The target is an FMN reductase from a plant metagenome.

Target sequence: MSTPTVALLIGSPRYPSRTVTLAEEIAASLSRKLPARMDFIAIKDSWRHLCQATARHELNPQGESLLRRIETADAVVLASPVYMGSYSGMLKHVLDLLDQYALRGKPALLCATGGSDRYGLVVEHQFMPLAGFFRCQVVPTPIYATEAHFRDYALSDPDLRLRIDRAAEEMARLLRCKP

Starting binder sequence: SDEVREEARKIAEELAKENGADEAAVRIEVSPDGDYASVFIHLEKTVDGDSYPWDYMVVLKLR

In silico complex, binder last:
Amino acid sequence: MSTPTVALLIGSPRYPSRTVTLAEEIAASLSRKLPARMDFIAIKDSWRHLCQATARHELNPQGESLLRRIETADAVVLASPVYMGSYSGMLKHVLDLLDQYALRGKPALLCATGGSDRYGLVVEHQFMPLAGFFRCQVVPTPIYATEAHFRDYALSDPDLRLRIDRAAEEMARLLRCKP
Amino acid sequence: SDEVREEARKIAEELAKENGADEAAVRIEVSPDGDYASVFIHLEKTVDGDSYPWDYMVVLKLR
């Protein structure tokens, strides 16, 4: 059996980013639960290859390759800061270019970072319907983190660590059970 | 340790070959308890004067 790949799509439009920290902590937790390759796809780092395309055929080879990394992965993590009440426009732009069937049946872990507790249900209300369109196998435990869960750009909250470990365990279980 | 660095280098070389990357750089972070090492692998490939990155992470059990 080949080692599964997990693609972590990070929609943060600027650095430094607590969303990146959150994704890294999720990847580390998941890697301790099963052998896997964590492919970090920070959309900001490749934005010049993506931003001018309104359709997939307009992508240069670097942009097309990025989409194929997502589509060939065995699971995905969708990680975004909350911008204007939802996931970032950069994340949505990449998702708009994917083949509509590419994520069907894939385990998907959904996580967000926000400025306050007022967006505590953003994953349920914004990210889950998006994963529903793609027919992802959504990890039951969503992750929402605020500035209070970090010391600067390092994770510092033990309850958030436990929630990350729970979500990672759920994703690992889904990956072990894939036909 | 030298053993962890060598294993990390081997993994980075394999990933670079699998992805057709021109360059690979490795960074290692040991967990606070010393039980695991997170190996961050930065790959790059240049096509027609443009380059693009891949960033991978794998975990090695140390104990």
């Amino acid at each position: 059996m080949s080692t599964p790949t997990v693609a972590l799509l990070i929609g943060s439009p600027r650095y430094p980013s607590r969303t990146v920290t959150l994704a890294e902590e999720i990847a580390a937790s998941l890697s301790r639960k099963l052998p896997a390759r964590m492919d970090f796809i920070a959309i900001k780092d490749s934005w010049r290859h993506l931003c001018q395309a309104t359709a997939r055929h307009e992508l240069n080879p670097q942009g097309e390759s990025l989409l194929r990394r997502i589509e060939t992965a065995d699971a995905v993590v969708l990680a975004s800061p909350v911008y204007m009440g939802s996931y970032s426009g950069m994340l949505k732009h990449v998702l708009d270019l994917l083949d509509q069937y590419a994520l069907r049946g894939k385990p998907a872990l959904l996580c967000a970072t926000g400025g306050s507790d007022r967006y505590g249900l953003v994953v349920e209300h914004q990210f889950m319907p998006l994963a529903g369109f793609f027919r992802c196998q959504v990890v039951p435990t969503p992750i929402y983190a605020t500035e209070a869960h970090f010391r600067d750009y390092a994770l510092s909250d033990p309850d958030l660590r436990l929630r990350i470990d729970r979500a990672a365990e759920e994703m690992a279980r889904l990956l072990r059970c894939k036909p | 340790s030298d053993e962890v660095r060598e294993e990390a280098r081997k993994i980075a070389e394999e990933l670079a070959k699998e992805n057709g990357a021109d360059e690979a750089a490795v960074r290692i972070e040991v967990s606070p308890d010393g039980d695991y090492a997170s190996v961050f692998i930065h790959l790059e490939k240049t096509v027609d004067g443009d380059s693009y990155p891949w960033d991978y992470m794998v975990v090695l059990k140390l104990r």

Everything said here about binding, structures and outcomes alike, comes from computational prediction rather than measurement.

## Mutant 1: Asn19→Val

Asn19 sits in the binder's first helix. The starting design has no reliably predicted placement on the target, so no contacts can be assigned to this residue.

With Asn19→Val, the protein is expected to be a much stronger binder, and it becomes the working design. Val19 makes no consistent contact with the target, so the effect is probably indirect. A hydrophobic side chain may help the helix settle against the rest of the binder.

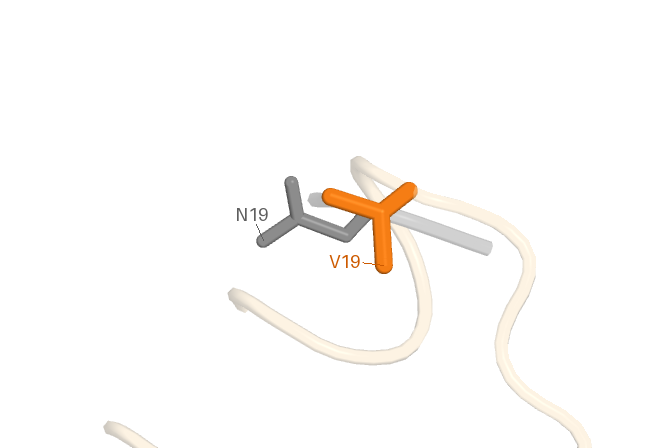
Asn19→Val, with no target residue near enough to draw; close-ups show the old side chain in gray, the new one in orange and target residues in blue. These views use one predicted model apiece and draw its polar contacts as dashes; the description keeps to bonds found in a majority of the models.

## Mutant 2: Met57→Lys

Met57, in the binder's third strand, rests against the target's Ala27 and Met38 and forms a backbone-to-backbone hydrogen bond with Met38.

The lysine mutant is expected to be a much weaker binder and is set aside. It no longer docks in any dependable way. Lysine is about as long as methionine, but its charged tip is probably a poor match for this nonpolar patch.

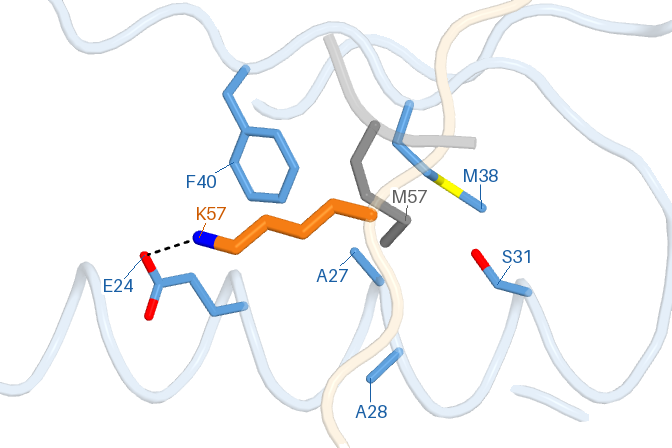
Met57→Lys beside the target's Glu24, Ala27, Ala28, Ser31, Met38 and Phe40.

## Mutant 3: Met57→Leu

The same methionine, lying on the target's Ala27 and Met38, is now replaced by another hydrophobic residue.

A much weaker binder is again expected, so Met57 stays. Leucine keeps the packing and the backbone hydrogen bond, and even reaches the target's Phe40, so the contacts do not explain the loss. The site may need methionine's flexible, unbranched shape as well as its nonpolar character.

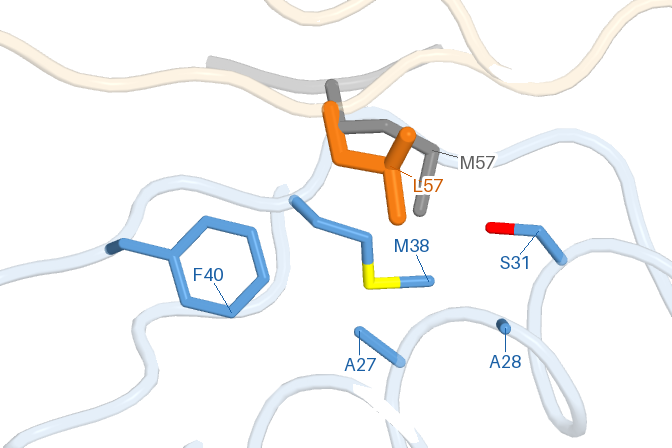
Met57→Leu with the target's Ala27, Ala28, Ser31, Met38 and Phe40.

## Mutant 4: Tyr52→Ile and Trp54→Asp

Both positions are in the binder's third strand. Tyr52 lies against the target's His49, Gln62 and Leu66, and hydrogen-bonds to Arg69 and the backbone of Leu66. Trp54 leans on the target's Arg69.

This double mutant is expected to be a much weaker binder and is dropped. The prediction finds no convincing position for it on the target. Losing the broad aromatic surfaces is a likely cause, though the blame cannot be divided between the mutations.

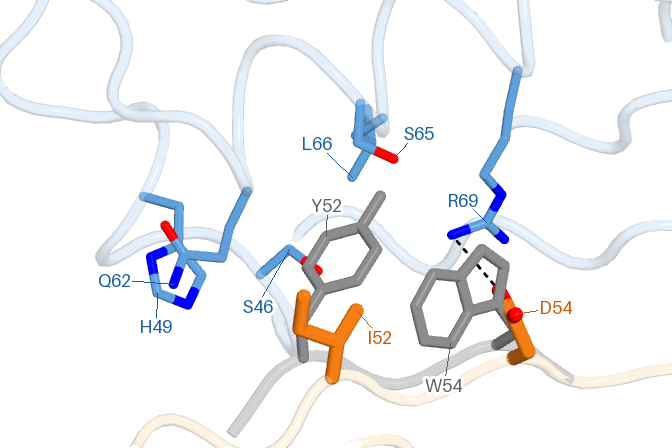
Tyr52→Ile and Trp54→Asp near the target's His49, Gln62, Ser65, Leu66 and Arg69.

## Mutant 5: Pro53→Glu

Pro53 lies between those aromatic residues and only grazes the target's Asp45, Ser46 and Arg69.

Glutamate here is expected to give a stronger binder, and the mutation joins the working design. The backbone of Glu53 hydrogen-bonds to the target's Arg69, and other contacts shift. The binder's Tyr36, Tyr52 and Met57 gain packing on the target's Arg32, Pro61 and Phe40, respectively. Meanwhile, Tyr52 lets go of the target's Leu66, and the binder's Ser51 loses its backbone hydrogen bond to the target's His49. Removing proline's rigid ring may let the strand seat itself better.

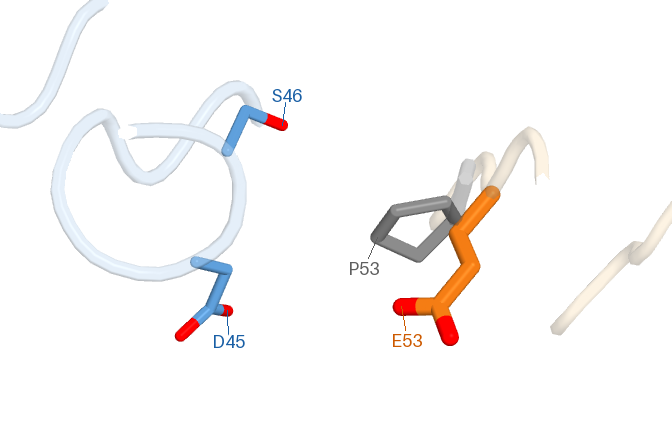
Pro53→Glu next to the target's Asp45 and Ser46.

## Mutant 6: Asp55→Glu

Asp55, in the binder's third strand, pairs backbone to backbone with the target's Phe40.

Although the side chain grows by only one methylene, the mutant is expected to be a much weaker binder, and Asp55 is retained. The backbone hydrogen bond survives, leaving no explanation in the contacts. The shorter carboxylate may suit the local structure better.

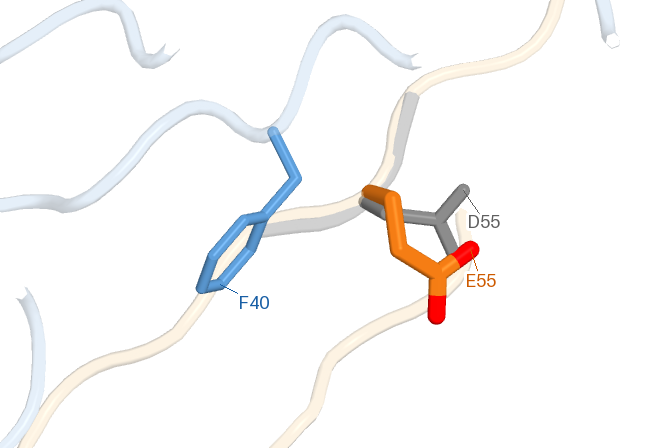
Asp55→Glu alongside the target's Phe40.

## Mutant 7: Phe40→Trp and Val59→Ala

The binder's own Phe40, in its second strand, has no stable contact with the target. Val59, in the third strand, touches the target's Ser31.

Together these mutations are expected to make a stronger binder, and both are carried forward. Trp40 reaches the target's Glu24 and Phe40, while Ala59 still touches Ser31. The larger ring plausibly fills empty space, and alanine may fit more easily against the target helix, but neither is tested alone.

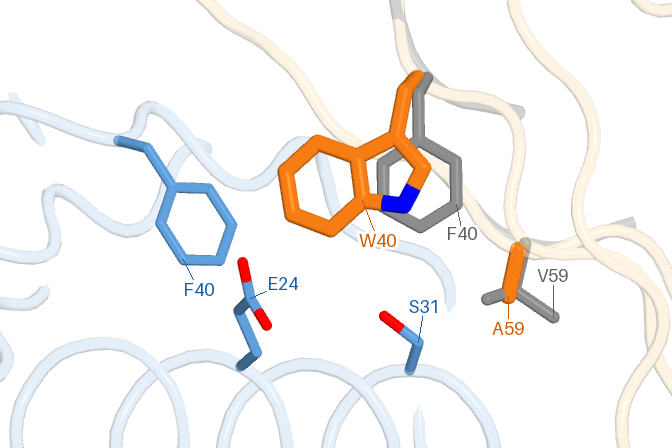
The binder's Phe40→Trp and Val59→Ala with the target's Glu24, Ser31 and Phe40.

## Mutant 8: Ser51→Glu

Ser51, in the binder's third strand, hydrogen-bonds through its backbone to the target's Gln62.

The mutant is expected to be about as strong a binder as the working design, which keeps serine. Glu51 makes the same hydrogen bond, probably because that bond depends little on the side chain.

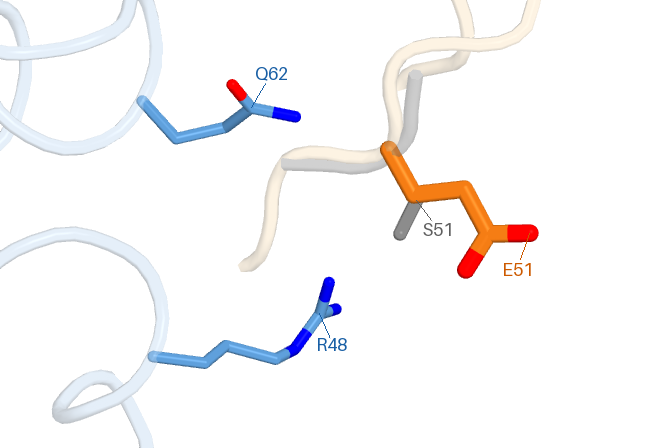
Ser51→Glu near the target's Arg48 and Gln62.

## Mutant 9: Glu18→Asp and Ala59→Val

Glu18, in the binder's first helix, forms a salt bridge with the target's Arg37. Ala59 sits against the target's Ser31.

The expected result is a weaker binder, and neither mutation is kept. Both contacts persist, so they do not reveal the cause. Aspartate has less reach and is less favorable in helices than glutamate, while valine restores bulk beside the target helix; either could contribute.

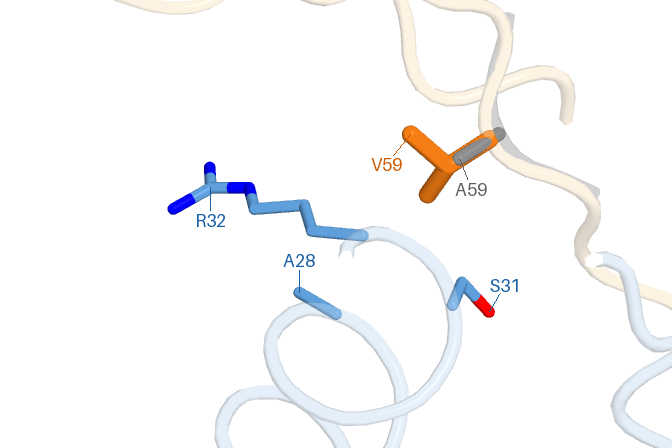
Ala59→Val facing the target's Ala28, Ser31 and Arg32.

## Mutant 10: Glu18→Arg, Asp33→Tyr, Tyr36→Asp and Glu53→Lys

In the working design, Glu18 pairs with the target's Arg37, and the backbone of Glu53 bonds to the target's Arg69. The binder's Asp33, in a loop, brushes the target's Arg32, on which Tyr36 of the second strand rests.

This combination is expected to be a much weaker binder and is discarded. It docks differently. Arg18 now forms a salt bridge with the target's Glu24, and Asp36 packs and pairs with the target's Arg48. Lys53 lies on the target's Arg37 and bonds backbone to backbone with its Met38, while Tyr33 has no lasting contact. Removing acidic residues near target arginines may undermine the original arrangement, but no single mutation can be blamed.

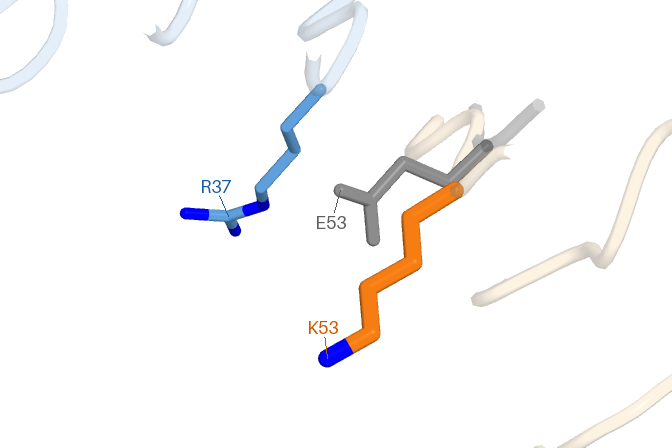
Glu53→Lys by the target's Arg37, with the old binder superimposed on the new pose.

## Mutant 11: Leu15→Val, Ser51→Pro, Tyr52→Phe and Tyr56→Met

Leu15, in the binder's first helix, touches the target's Arg37. Along the third strand, Ser51 bonds to the target's Gln62, Tyr52 covers its Pro61, Gln62 and Ser65, and Tyr56 lies on its Asp39.

A weaker binder is expected from this set, so the working design stands. Val15 still touches Arg37, and Met56 contacts both Arg37 and Asp39. However, Pro51 loses the hydrogen bond and Phe52 loses Pro61. The binder's Glu53 and Met57 also release the target's Arg69 and Phe40, respectively. These losses seem to outweigh a new salt bridge from the binder's Glu14 to Arg37 and new packing of its Val47 on Pro61.

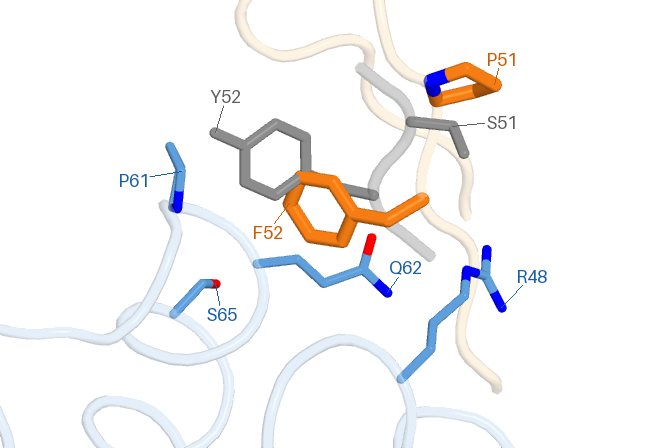
Tyr52→Phe and Ser51→Pro with the target's Arg48, Pro61, Gln62 and Ser65.

## Mutant 12: Val30→Ile, Tyr36→Trp, Ser38→Tyr and Tyr56→Phe

Val30, in the binder's first strand, and Ser38, in its second, make no regular contact with the target. Tyr36 rests on the target's Arg32, and Tyr56 on its Asp39.

This mutant is expected to be a stronger binder and becomes the working design. Trp36 and Phe56 keep their predecessors' partners, and Ile30 stays out of contact. Tyr38 newly packs on the target's Ala28 and hydrogen-bonds to its Arg32. Tyrosine's ring and hydroxyl suit this mixed surface, offering a plausible source of the gain, though that mutation is not isolated.

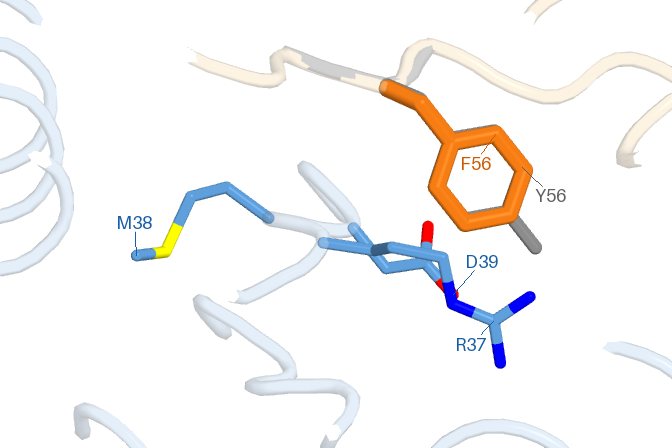
Tyr56→Phe beside the target's Arg37, Met38 and Asp39.

## Mutant 13: Ser51→Glu

This mutation is tried on the updated working design, where the backbone of Ser51 still bonds to the target's Gln62.

Neither a stronger nor a weaker binder is expected, and serine stays. Glu51 again preserves the bond, suggesting that the backbone does the work here.

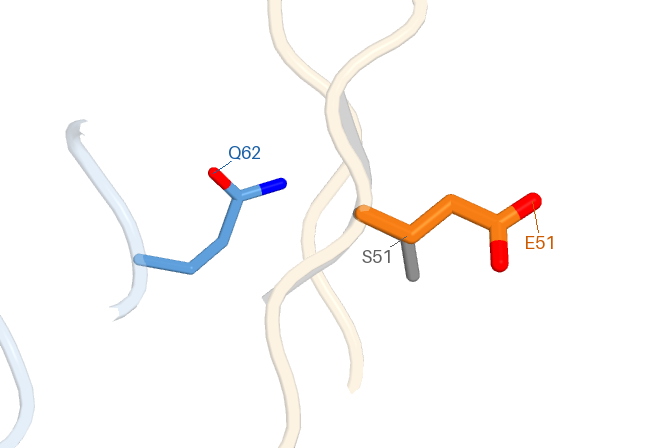
Ser51→Glu next to the target's Gln62.

## Mutant 14: Trp36→Tyr

Trp36, which lies on the target's Arg32, is returned to the starting residue.

The reversion is expected to be a comparable binder, and the working design keeps tryptophan. Tyr36 packs on Arg32 and adds a hydrogen bond to its backbone. Either ring appears to serve, so Tyr36→Trp probably contributes little to the gain in mutant 12.

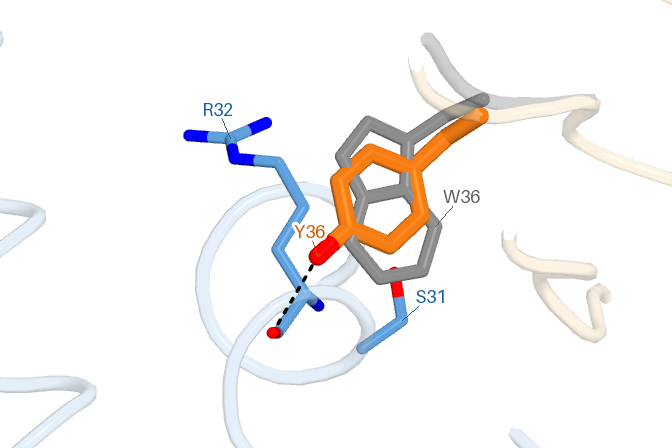
Trp36→Tyr with the target's Ser31 and Arg32.

## Mutant 15: Tyr38→Thr, Tyr52→Thr, Phe56→Leu and Val58→Ala

The binder's Tyr38 engages the target's Ala28 and Arg32, and Tyr52 covers the target's Pro61, Gln62 and Ser65. In the third strand, Phe56 and Val58 touch the target's Asp39 and Arg37, respectively.

With all these side chains made smaller, a much weaker binder is expected, and the mutant is set aside. Thr38 loses contact, Thr52 only skims Gln62 and Ser65, and Ala58 just grazes the target's Ala36. Leu56 stays on Asp39, but the binder's Ser51 loses its bond to Gln62. The combined loss of packing is the likely cause.

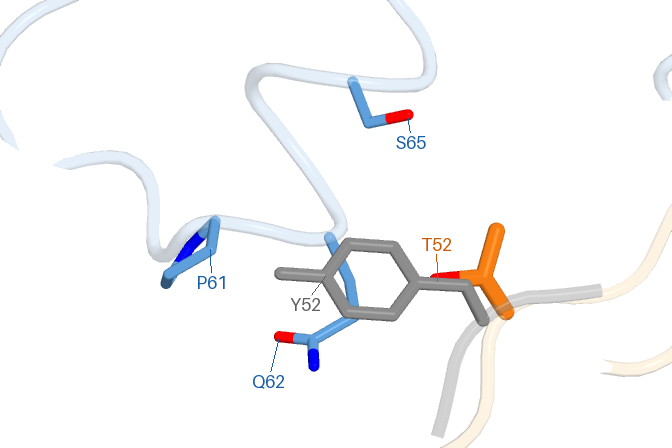
Tyr52→Thr facing the target's Pro61, Gln62 and Ser65.

## Mutant 16: Val58→Trp

Val58, in the binder's third strand, sits against the target's Arg37.

Tryptophan is expected to make this a weaker binder, so valine remains. Trp58 keeps Arg37 and also reaches the target's Thr3, Pro35 and Ala36. The wider contact does not account for the outcome, though the bulky ring may disturb how the neighboring strands meet.

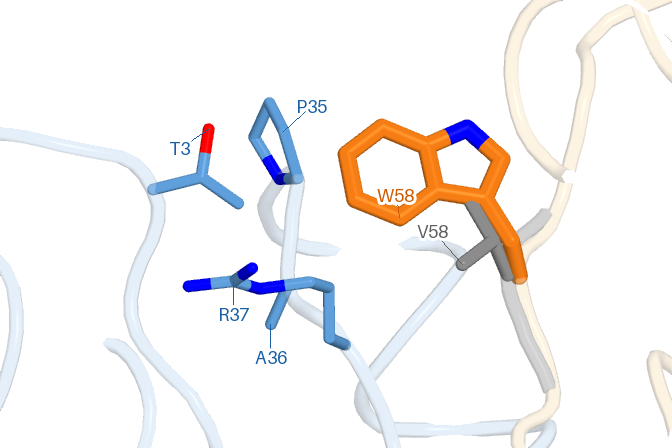
Val58→Trp among the target's Thr3, Pro35, Ala36 and Arg37.

## The final design

The best design overall is mutant 12, which carries Asn19→Val, Val30→Ile, Tyr36→Trp, Ser38→Tyr, Phe40→Trp, Pro53→Glu, Tyr56→Phe and Val59→Ala. It has a confidently predicted interface and is expected to be a much stronger binder than the starting design.

Final sequence: SDEVREEARKIAEELAKEVGADEAAVRIEISPDGDWAYVWIHLEKTVDGDSYEWDFMVALKLR

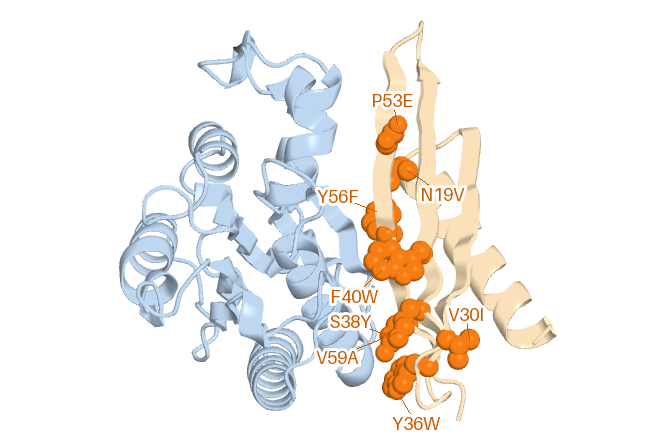
The final complex, with the target in pale blue, the binder in pale orange and side chains that differ from the start as orange spheres.

## What the predictions favor

The predictions favor a binder strand running along the target's Arg37 to Phe40, with backbone hydrogen bonds from Asp55 to Phe40 and from Met57 to Met38. Methionine is preferred at binder position 57, against the target's Ala27, Met38 and Phe40, and aspartate at 55. Even Met57→Leu and Asp55→Glu are predicted to be costly.

Aromatic side chains carry much of the remaining interface, although their evidence comes mostly from combined mutations. The binder's Tyr52 covers the target's Pro61, Gln62 and Ser65, Trp54 meets Arg69, and Phe56 meets Asp39. On the binder's second strand, Tyr38 and Trp40 face the target helix from Glu24 to Arg32, and position 36 accepts tryptophan or tyrosine. The target's Arg37 is met by the binder's Leu15, acidic Glu18 and modestly sized Val58, while a small Ala59 sits by the target's Ser31.

The predictions also prefer valine to asparagine at binder position 19 and glutamate to proline at 53, while 51 takes serine or glutamate. They argue against lysine at 57, tryptophan at 58, stripping away the aromatic residues, and reversing several charges near the target's arginines at once.